# Reading the interface between a minibinder and PyrR

The target was the bifunctional protein PyrR from Clostridium botulinum: MELKSTLLDDKAIKRTLIRISHEIIERNKGIEDIVLIGIKRRGYPLAQRIAEHIEGIEGSKVDVGYVDITLYRDDLTIVEKDPTVKSIDIETTIKDKKVILVDDVLYTCRTVRAAIDAVMDLDRPEGIQLAVLIDRGHKELPIRADYVGKNIPTSKNEVIKVMLNEIDGEDSVKIYDSIN

The starting design was a 70-residue minibinder: GFEDLTPEESAALAARYRPQIRALMRQLAGTRSPKKKSQVAYLRGVAEEWPGRPILLMHTVMHLNRLVAQ

The two are predicted to dock like this:
């Protein structure tokens, strides 16, 4: 793959997450009954950063959890016995809460659909919203993000990589051209 | 929307928000609320880090106004 450009540097990621944090607060008229759930892997550190910004703005904590989709898939239906695989890890209830799913890149929406299924299997929230750092287009389901960091129309030959300090040792968003 | 602003329009709009932020922070300077002190410090940090970003400054004005009204 060949690097085409850097779309966001570390400062741009930070100010974008602060903006999304303000938008979450405004659209929900505060933070009462909000729960953030990051879609692993990179959605979780993003959700944690958003929760920290929300706490700075509102002066109160917001609950954060994660969902791991690979543990929730249908191919795990053949259970030997008592596999206690957690697909969602959150310390508060989600019943009647405003759940905000957080992910790094929205592409075909299939990962988001799986995350929605996992949340609904756990309990019934008041509603589910979606926040993503990058919306790259090519949706294959009628699902859109409520909060978007940056809209980057891409061709199917392009790859967007989000890098976060917590996982990758740096903060950046880069676009690559796929060389066949 | 803010995404349609030229660099000159963005700078002009940011320049109008910055004095409002300073005035609101002066109104909140005497607060005895530890929570409000923390929120003001956070919002000051945002405004100081991005003094040319009108969207962030507008949100800062909105939240400071809410703190003043409390």
């Amino acid at each position: 793959m060949e690097l085409k450009s850097t779309l966001l540097d570390d400062k741009a990621i930070k100010r974008t997450l602060i903006r999304i944090s303000h938008e979450i607060i405004e659209r929900n008229k505060g933070i009462e009954d909000i729960v953030l759930i990051g879609i692993k892997r990179r959605g979780y550190p993003l959700a944690q950063r958003i929760a920290e910004h929300i706490e700075g703005i509102e002066g109160s904590k917001v609950d954060v959890g994660y969902v791991d989709i690979t543990l929730y898939r249908d191919d795990l239906t053949i259970v030997e016995k008592d596999p206690t695989v957690k697909s969602i890890d959150i310390e508060t209830t989600i019943k009647d809460k405003k759940v905000i799913l957080v992910d790094d890149v929205l592409y075909t929406c299939r990962t988001v659909r799986a995350a929605i299924d996992a949340v609904m299997d756990l309990d019934r929230p008041e509603g589910i919203q979606l926040a993503v750092l990058i919306d790259r287009g090519h949706k294959e389901l009628p699902i859109r993000a409520d909060y978007v960091g940056k809209n980057i129309p891409t061709s199917k030959n392009e790859v967007i990589k989000v890098m976060l300090n917590e996982i990758d040792g740096e903060d950046s968003v880069k676009i690559y051209d796929s060389i066949n | 929307g803010f995404e349609d602003l030229t660099p000159e329009e963005s700078a002009a709009l940011a320049a109008r928000y910055r004095p409002q932020i300073r005035a609101l922070m002066r109104q909140l300077a005497g607060t005895r609320s530890p929570k409000k002190k923390s929120q003001v410090a956070y919002l000051r940090g945002v405004a100081e880090e991005w003094p040319g970003r009108p969207i962030l400054l507008m949100h800062t004005v909105m939240h400071l106004n809410r703190l003043v009204a409390q």

The site on the target had two parts. One was a helical stretch running from the basic K11, K14, R15 and R19, which surrounded the hydrophobic I18, to H22 and the acidic E23 and E26. The other held H53, G56, I57 and E58 at the end of a helix, with G59 and S60 in the following loop. The binder faced this surface with helix 2, helix 3 and the loop between them.

All structures and changes in binding described here were predicted computationally, and none was confirmed by measurement. Each variant was built on and compared with the template, meaning the best design up to that point, beginning with the starting design.

## Helices 2 and 3

The first variant was H63N/R66K, in binder helix 3. H63 had hydrogen-bonded to target H22 and rested against H22 and I57, while binder R66 had formed a salt bridge with target E26. As far as predicted binding went, the pair was highly detrimental. The variant could not be placed reliably on the target, so its contacts were unknown. Both replacements had less reach, which may have mattered, but their effects could not be separated.

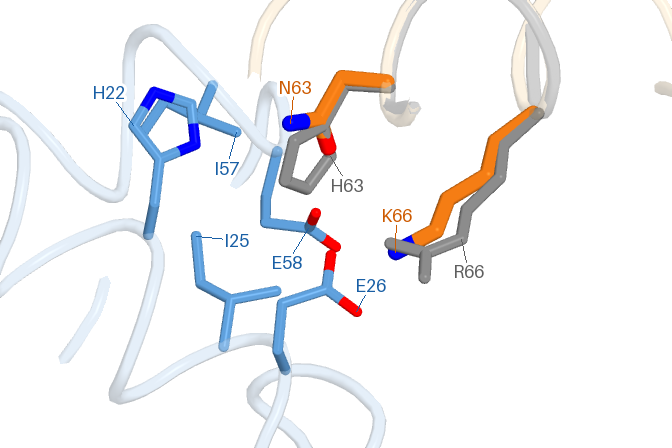
H63N/R66K laid onto the template's pose near target H22, E26 and I57, with old side chains in gray, new ones in orange and target residues in blue. Each close-up shows one of several predicted models, with close polar atoms joined by dashes; a bond that most other predictions lack is treated as absent in the text.

E49T replaced a glutamate in binder helix 2 that had formed a salt bridge with target K14. The substitution was predicted to weaken binding greatly, and no dependable bound arrangement emerged. Threonine is short and uncharged, so loss of the charge pair was a likely cause, although its lower preference for helices could also have contributed.

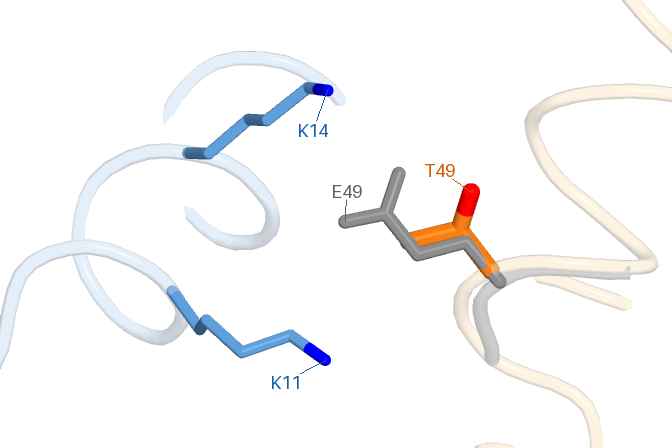
E49T laid onto the template's pose, beside target K11 and K14.

L56V/H63F changed two positions in binder helix 3. L56 had lain against target R15, I18 and R19, and H63 against target H22 and I57. By prediction, this variant bound far less strongly, and its position on the target was uncertain. Valine may have fallen short of the surface that leucine covered, or phenylalanine may have crowded its neighbors.

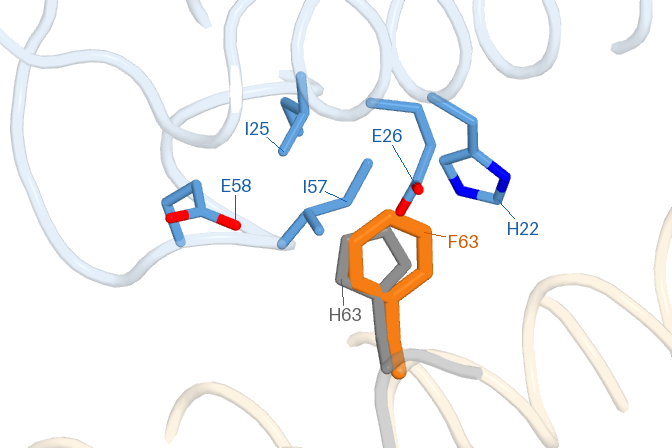
H63F, shown with target H22, I25, E26 and I57.

Q39N/Y42Q altered the part of helix 2 facing the target's helix end. Binder Q39 had hydrogen-bonded to the backbone of target I57 and E58 and touched E58 and G59. Binder Y42 had hydrogen-bonded to target H53 and covered H53, G56 and I57. For modelled binding, the combination was severely detrimental, leaving no trustworthy complex to inspect. Asparagine kept the amide on a shorter stalk and glutamine gave up the aromatic ring, so lost reach and lost packing were both plausible causes.

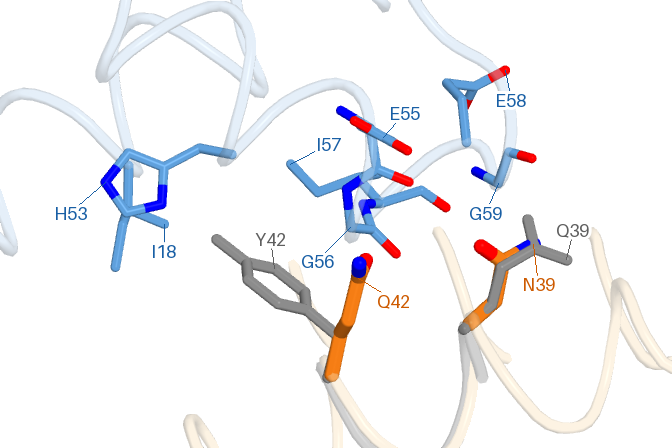
Q39N/Y42Q laid onto the template's pose, near target H53, G56, I57, E58 and G59.

## The connecting loop and its flanking helices

W50E/H59L replaced the binder's loop tryptophan, which had leaned on target K14, R15 and I18, and a helix 3 histidine that had touched target H22. The pair weakened predicted binding sharply, and the variant found no convincing placement. A glutamate might seem suited to such basic neighbors, but it could hardly replace the packing of an aromatic ring. That reading was tentative, since H59L came with it.

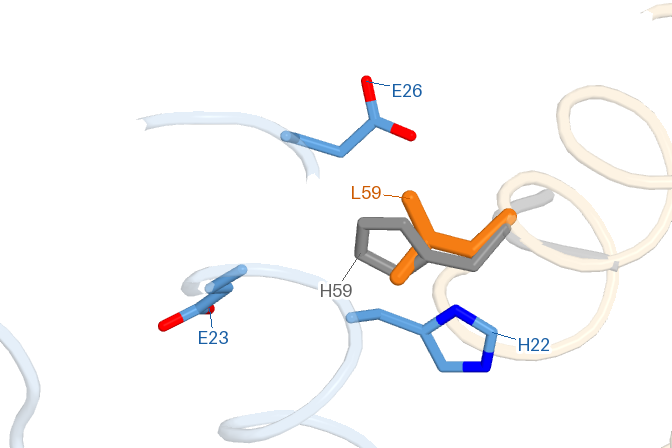
H59L laid onto the template's pose, near target H22, E23 and E26.

W50F/I55E changed the same tryptophan, together with binder I55, which had rested on target R19. This variant was predicted to bind more strongly and became the template. F50 lay against target K11, K14 and R15, no longer reaching I18, while E55 only grazed R15. Elsewhere, binder E49 gained packing against target K14 and binder R66 a salt bridge with target E58, while binder K35 lost its hydrogen bond to target S60. A smaller ring may have fitted well along the hydrocarbon stems of the basic side chains, and the added negative charge may have suited their tips. Neither substitution could be credited alone.

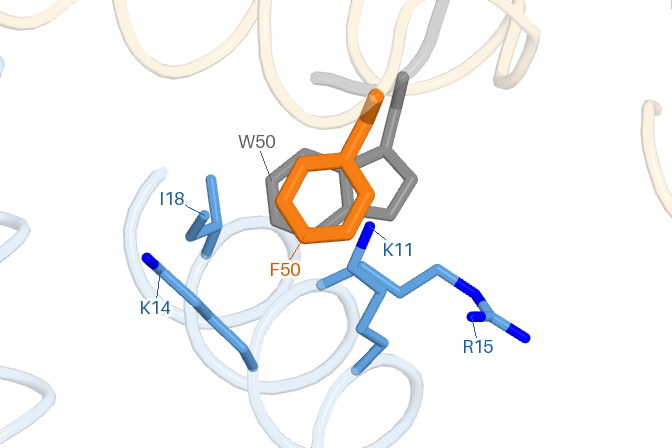
W50F, shown with target K11, K14, R15 and I18.

Q39Y/H59T came next. Binder Q39 had hydrogen-bonded to the backbone of target I57 and E58, and binder H59 had touched target H22. In terms of computed binding, the pair was strongly detrimental, and no reliable pose was obtained. A bulky tyrosine may have been unable to approach the backbone as glutamine did, and the branched threonine may have served helix 3 poorly.

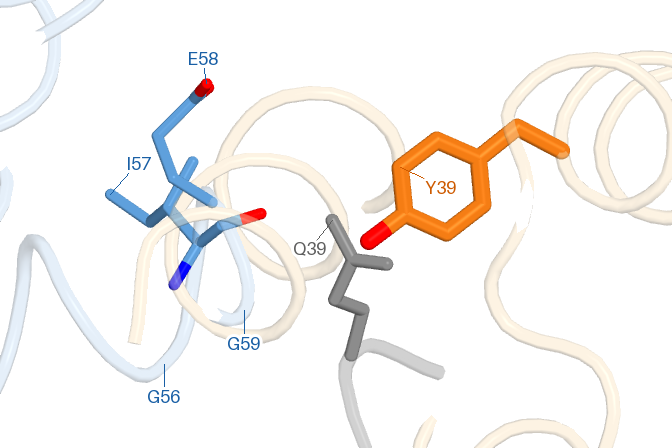
Q39Y laid onto the template's pose, beside target G56, I57, E58 and G59.

R53G/L56R moved an arginine within the binder. R53 had touched target R15 despite their like charges, and L56 had covered target R15 and I18. The change was predicted to weaken binding greatly, with no clear docking arrangement. Any relief from removing R53 may have been outweighed by putting a positive charge in place of leucine's hydrophobic contact. Glycine could also have loosened the loop.

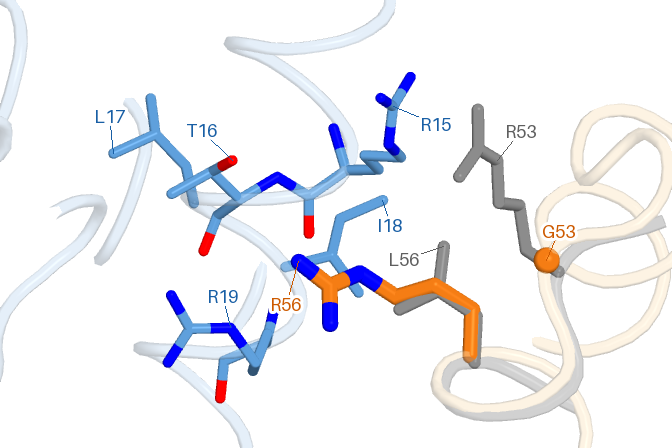
R53G/L56R laid onto the template's pose, near target R15, I18 and R19.

R53D, made alone, reversed the charge of that loop residue beside target R15. The variant was predicted to bind far more strongly and became the template, with F50 and E55 carried along. D53 both touched target R15 and formed a salt bridge with it. Binder E55 also gained a salt bridge to R15 and contact with target R19, and binder E49 gained a backbone hydrogen bond with target K11. The gain belonged to this single substitution, most likely because it turned repulsion into attraction.

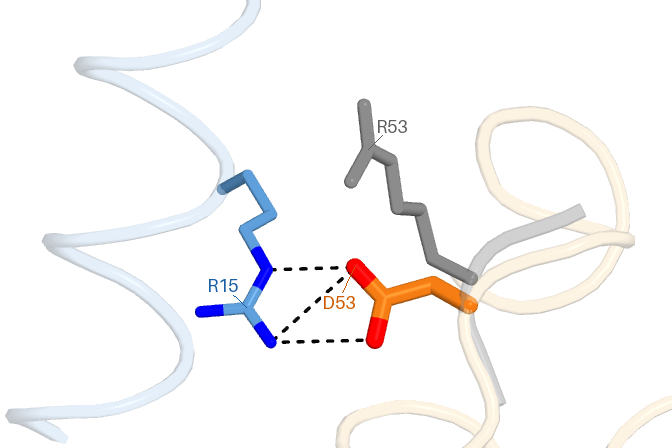
R53D, shown with target R15.

## Helix 3 opposite target H22 and E26

M62R/H63V replaced binder M62, which had only brushed target E26, and binder H63, which had hydrogen-bonded to target H22 and touched H22 and I57. As far as predicted binding went, the pair was beneficial, and both substitutions entered the template. R62 formed a salt bridge with target E26, V63 kept the contact with target I57, and binder R66 regained a salt bridge to target E58 that had lapsed with R53D. The charge pairs may have driven the gain, though neither substitution was tested alone. In this setting, the hydrogen bond to H22 appeared dispensable.

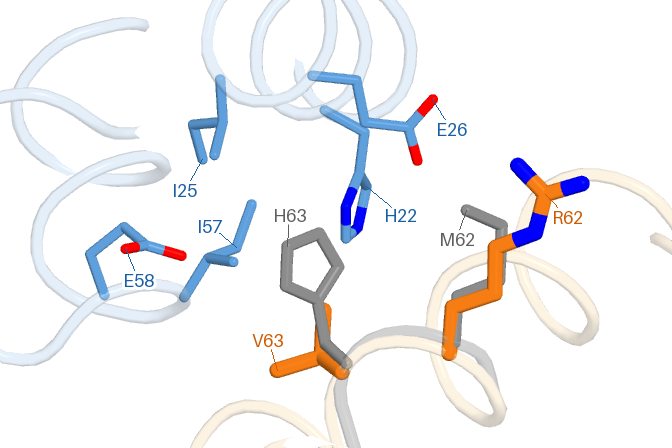
M62R/H63V, shown with target H22, E26, I57 and E58.

## Helix 2, the loop and the start of helix 3

K35Y/D53Q changed binder K35, which had rested on target G59, and binder D53, the salt-bridge partner of target R15. Together they weakened modelled binding by a wide margin. Y35 made scant contact with G59, and Q53 still touched R15 but without a charge pair. Binder E49 lost its backbone hydrogen bond with target K11, while binder Q39 gained contact with target I57. Given the result of R53D, neutralizing position 53 was the likelier cause, though a cost from Y35 could not be excluded.

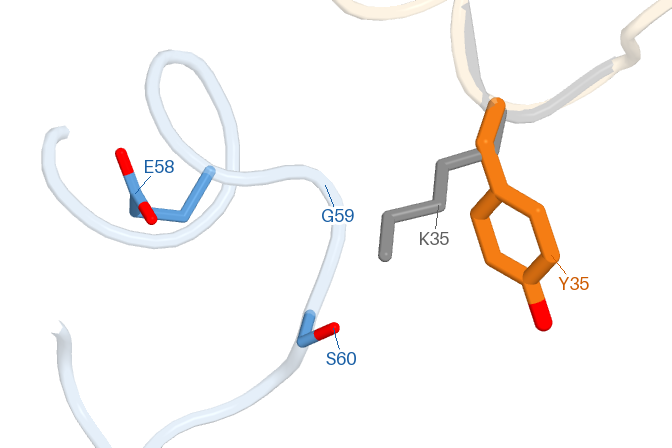
K35Y, shown with target E58, G59 and S60.

F50Y added a hydroxyl to the binder ring that had lain against target K11, K14 and R15. The variant was expected to bind about as strongly, and the template kept F50. Y50 hydrogen-bonded to the backbone of K11 and R15 and touched both residues, but no longer packed against K14. New hydrogen bonds often gain little because their groups must first give up water, and here the lost packing may also have offset them.

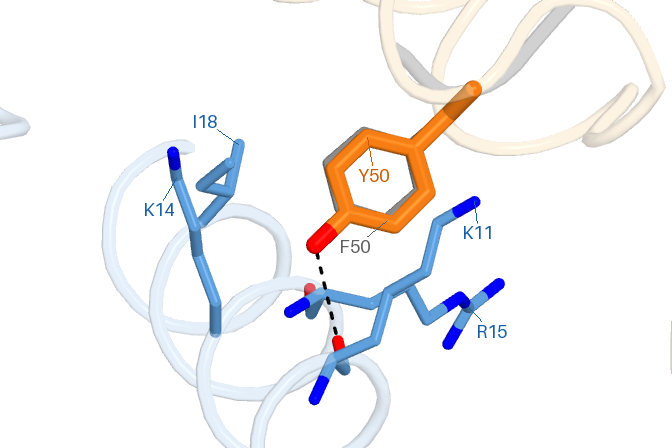
F50Y, shown with target K11, K14, R15 and I18.

Y42R/L56D introduced charges at two binder positions. Y42 had engaged target H53, G56 and I57, and L56 had covered target R15, I18 and R19. For predicted binding, the pair was highly detrimental, and the bound geometry was left unresolved. Although aspartate complemented the nearby arginines, it would also have faced the hydrophobic I18. Every variant that changed Y42 or L56 fared badly, suggesting that their packing mattered, but each also carried a second substitution.

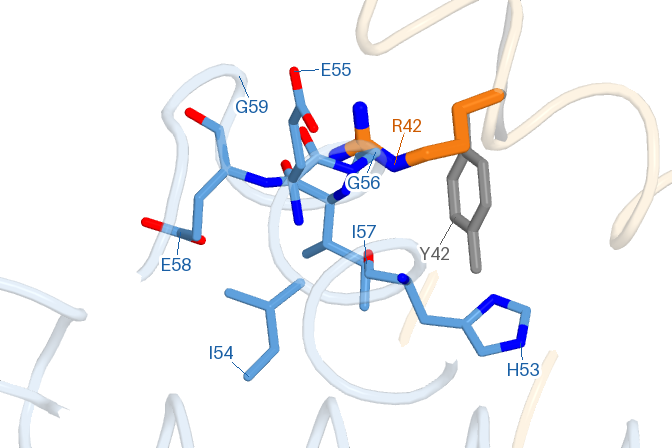
Y42R laid onto the template's pose, near target H53, G56 and I57.

## Along the two binder helices

H59L/R66K combined two substitutions previously seen with other partners. In this template, binder H59 had touched target H22 and hydrogen-bonded to E26, and binder R66 had paired with target E58. The change left predicted binding essentially unchanged and was not kept. L59 still touched H22, while K66 made no lasting contact with the target. The lost polar contacts therefore seemed to contribute little. This also cast suspicion on H63N and W50E in the earlier pairs, although the template had since changed.

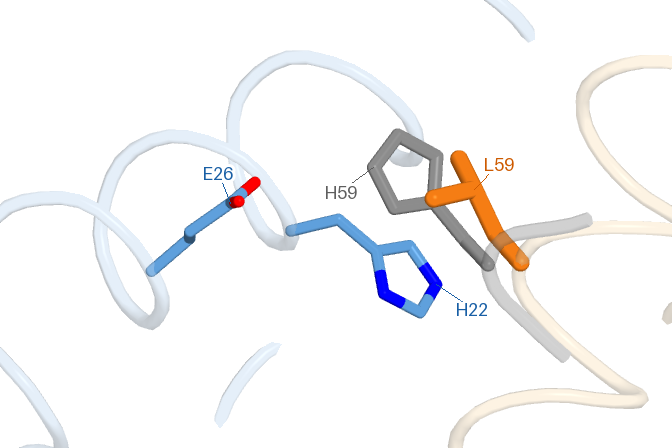
H59L, shown with target H22 and E26.

Q39S/E55L shortened binder Q39, which had bonded to the backbone of target I57 and E58 and touched E58 and G59. It also replaced binder E55, which had rested on target R19 close to the like-charged E23. The variant was predicted to bind less strongly. S39 kept only the hydrogen bond to I57, and L55 still touched R19. Binder K35 regained its hydrogen bond to target S60, while binder E49 lost its backbone bond with target K11. Serine's short reach, or the loss of an acid near the basic patch, may have outweighed any relief beside E23.

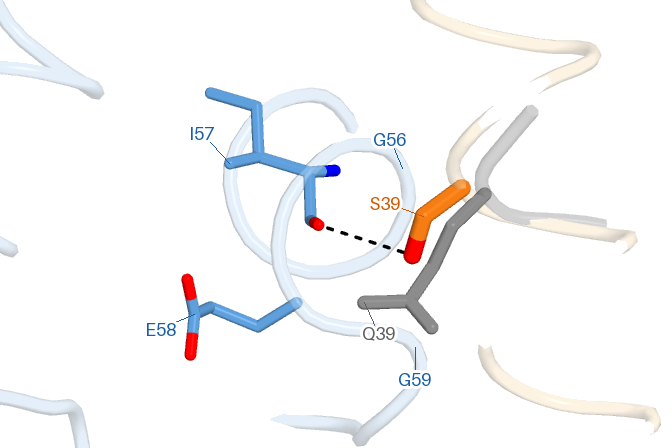
Q39S, shown with target G56, I57, E58 and G59.

H59M/R66K again replaced the binder histidine that had contacted target H22 and E26 and the arginine paired with target E58. As far as computed binding went, the pair was about neutral, and the template stayed as it was. M59 lay against target R19 and H22, and K66 found no consistent partner. As with leucine, nonpolar packing against H22 appeared sufficient at position 59.

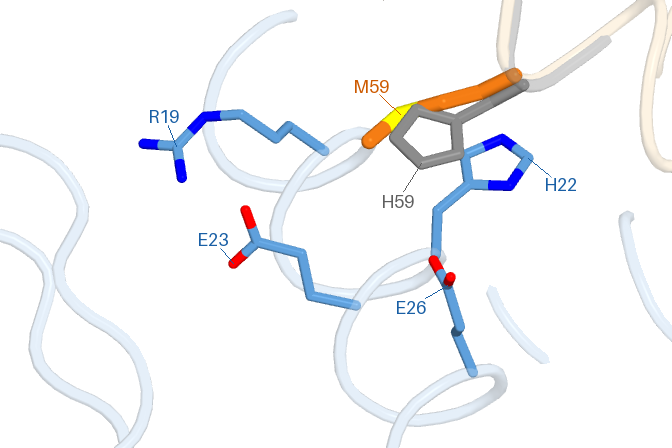
H59M, shown with target R19, H22, E23 and E26.

K35A trimmed the binder lysine that had rested on target G59. It left modelled binding about the same and was not carried forward. A35 had no persistent contact with the target, suggesting that the lysine's contact added little. This supported D53Q as the main liability in K35Y/D53Q, though alanine could not report on the bulk of a tyrosine.

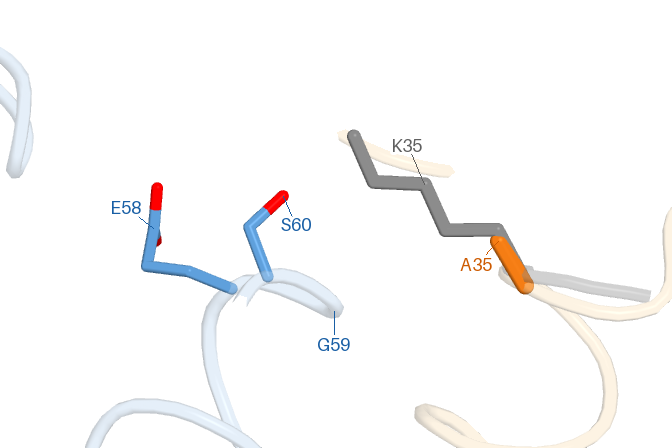
K35A, shown with target E58, G59 and S60.

## The whole interface

The best design carried W50F/R53D/I55E/M62R/H63V. It was predicted to bind far more strongly than the starting design, and its interface was modelled with confidence.

Its sequence was: GFEDLTPEESAALAARYRPQIRALMRQLAGTRSPKKKSQVAYLRGVAEEFPGDPELLMHTVRVLNRLVAQ

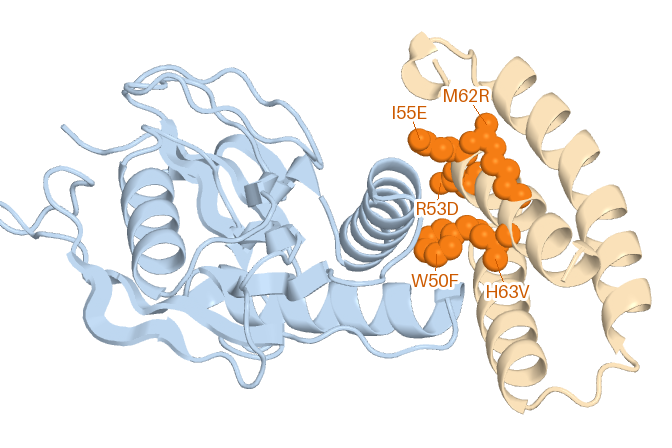
The final complex, with the target in pale blue, the binder in pale orange and side chains that differ from the start as orange spheres.

Against the target's basic patch, the predictions favored acidic binder residues around a hydrophobic contact. The clearest evidence, from single substitutions, was for binder D53 opposite target R15 and binder E49 opposite target K14. Position 50 suited an aromatic ring, with phenylalanine and tyrosine about equal. Paired substitutions, which gave less certain evidence, favored leucine at 56 over target I18, tyrosine at 42 against target H53 and I57, and glutamine at 39 to reach the target backbone. They also supported glutamate at 55, arginine at 62 opposite target E26, and a compact valine at 63 against target I57.

Binder positions 35, 59 and 66 were more forgiving, accepting alanine, leucine or methionine, and lysine, respectively. The predictions disfavored designs that lacked the acid at 49 or 53, put a charge in place of the packing residues at 42, 50 or 56, or made position 39 shorter or bulkier.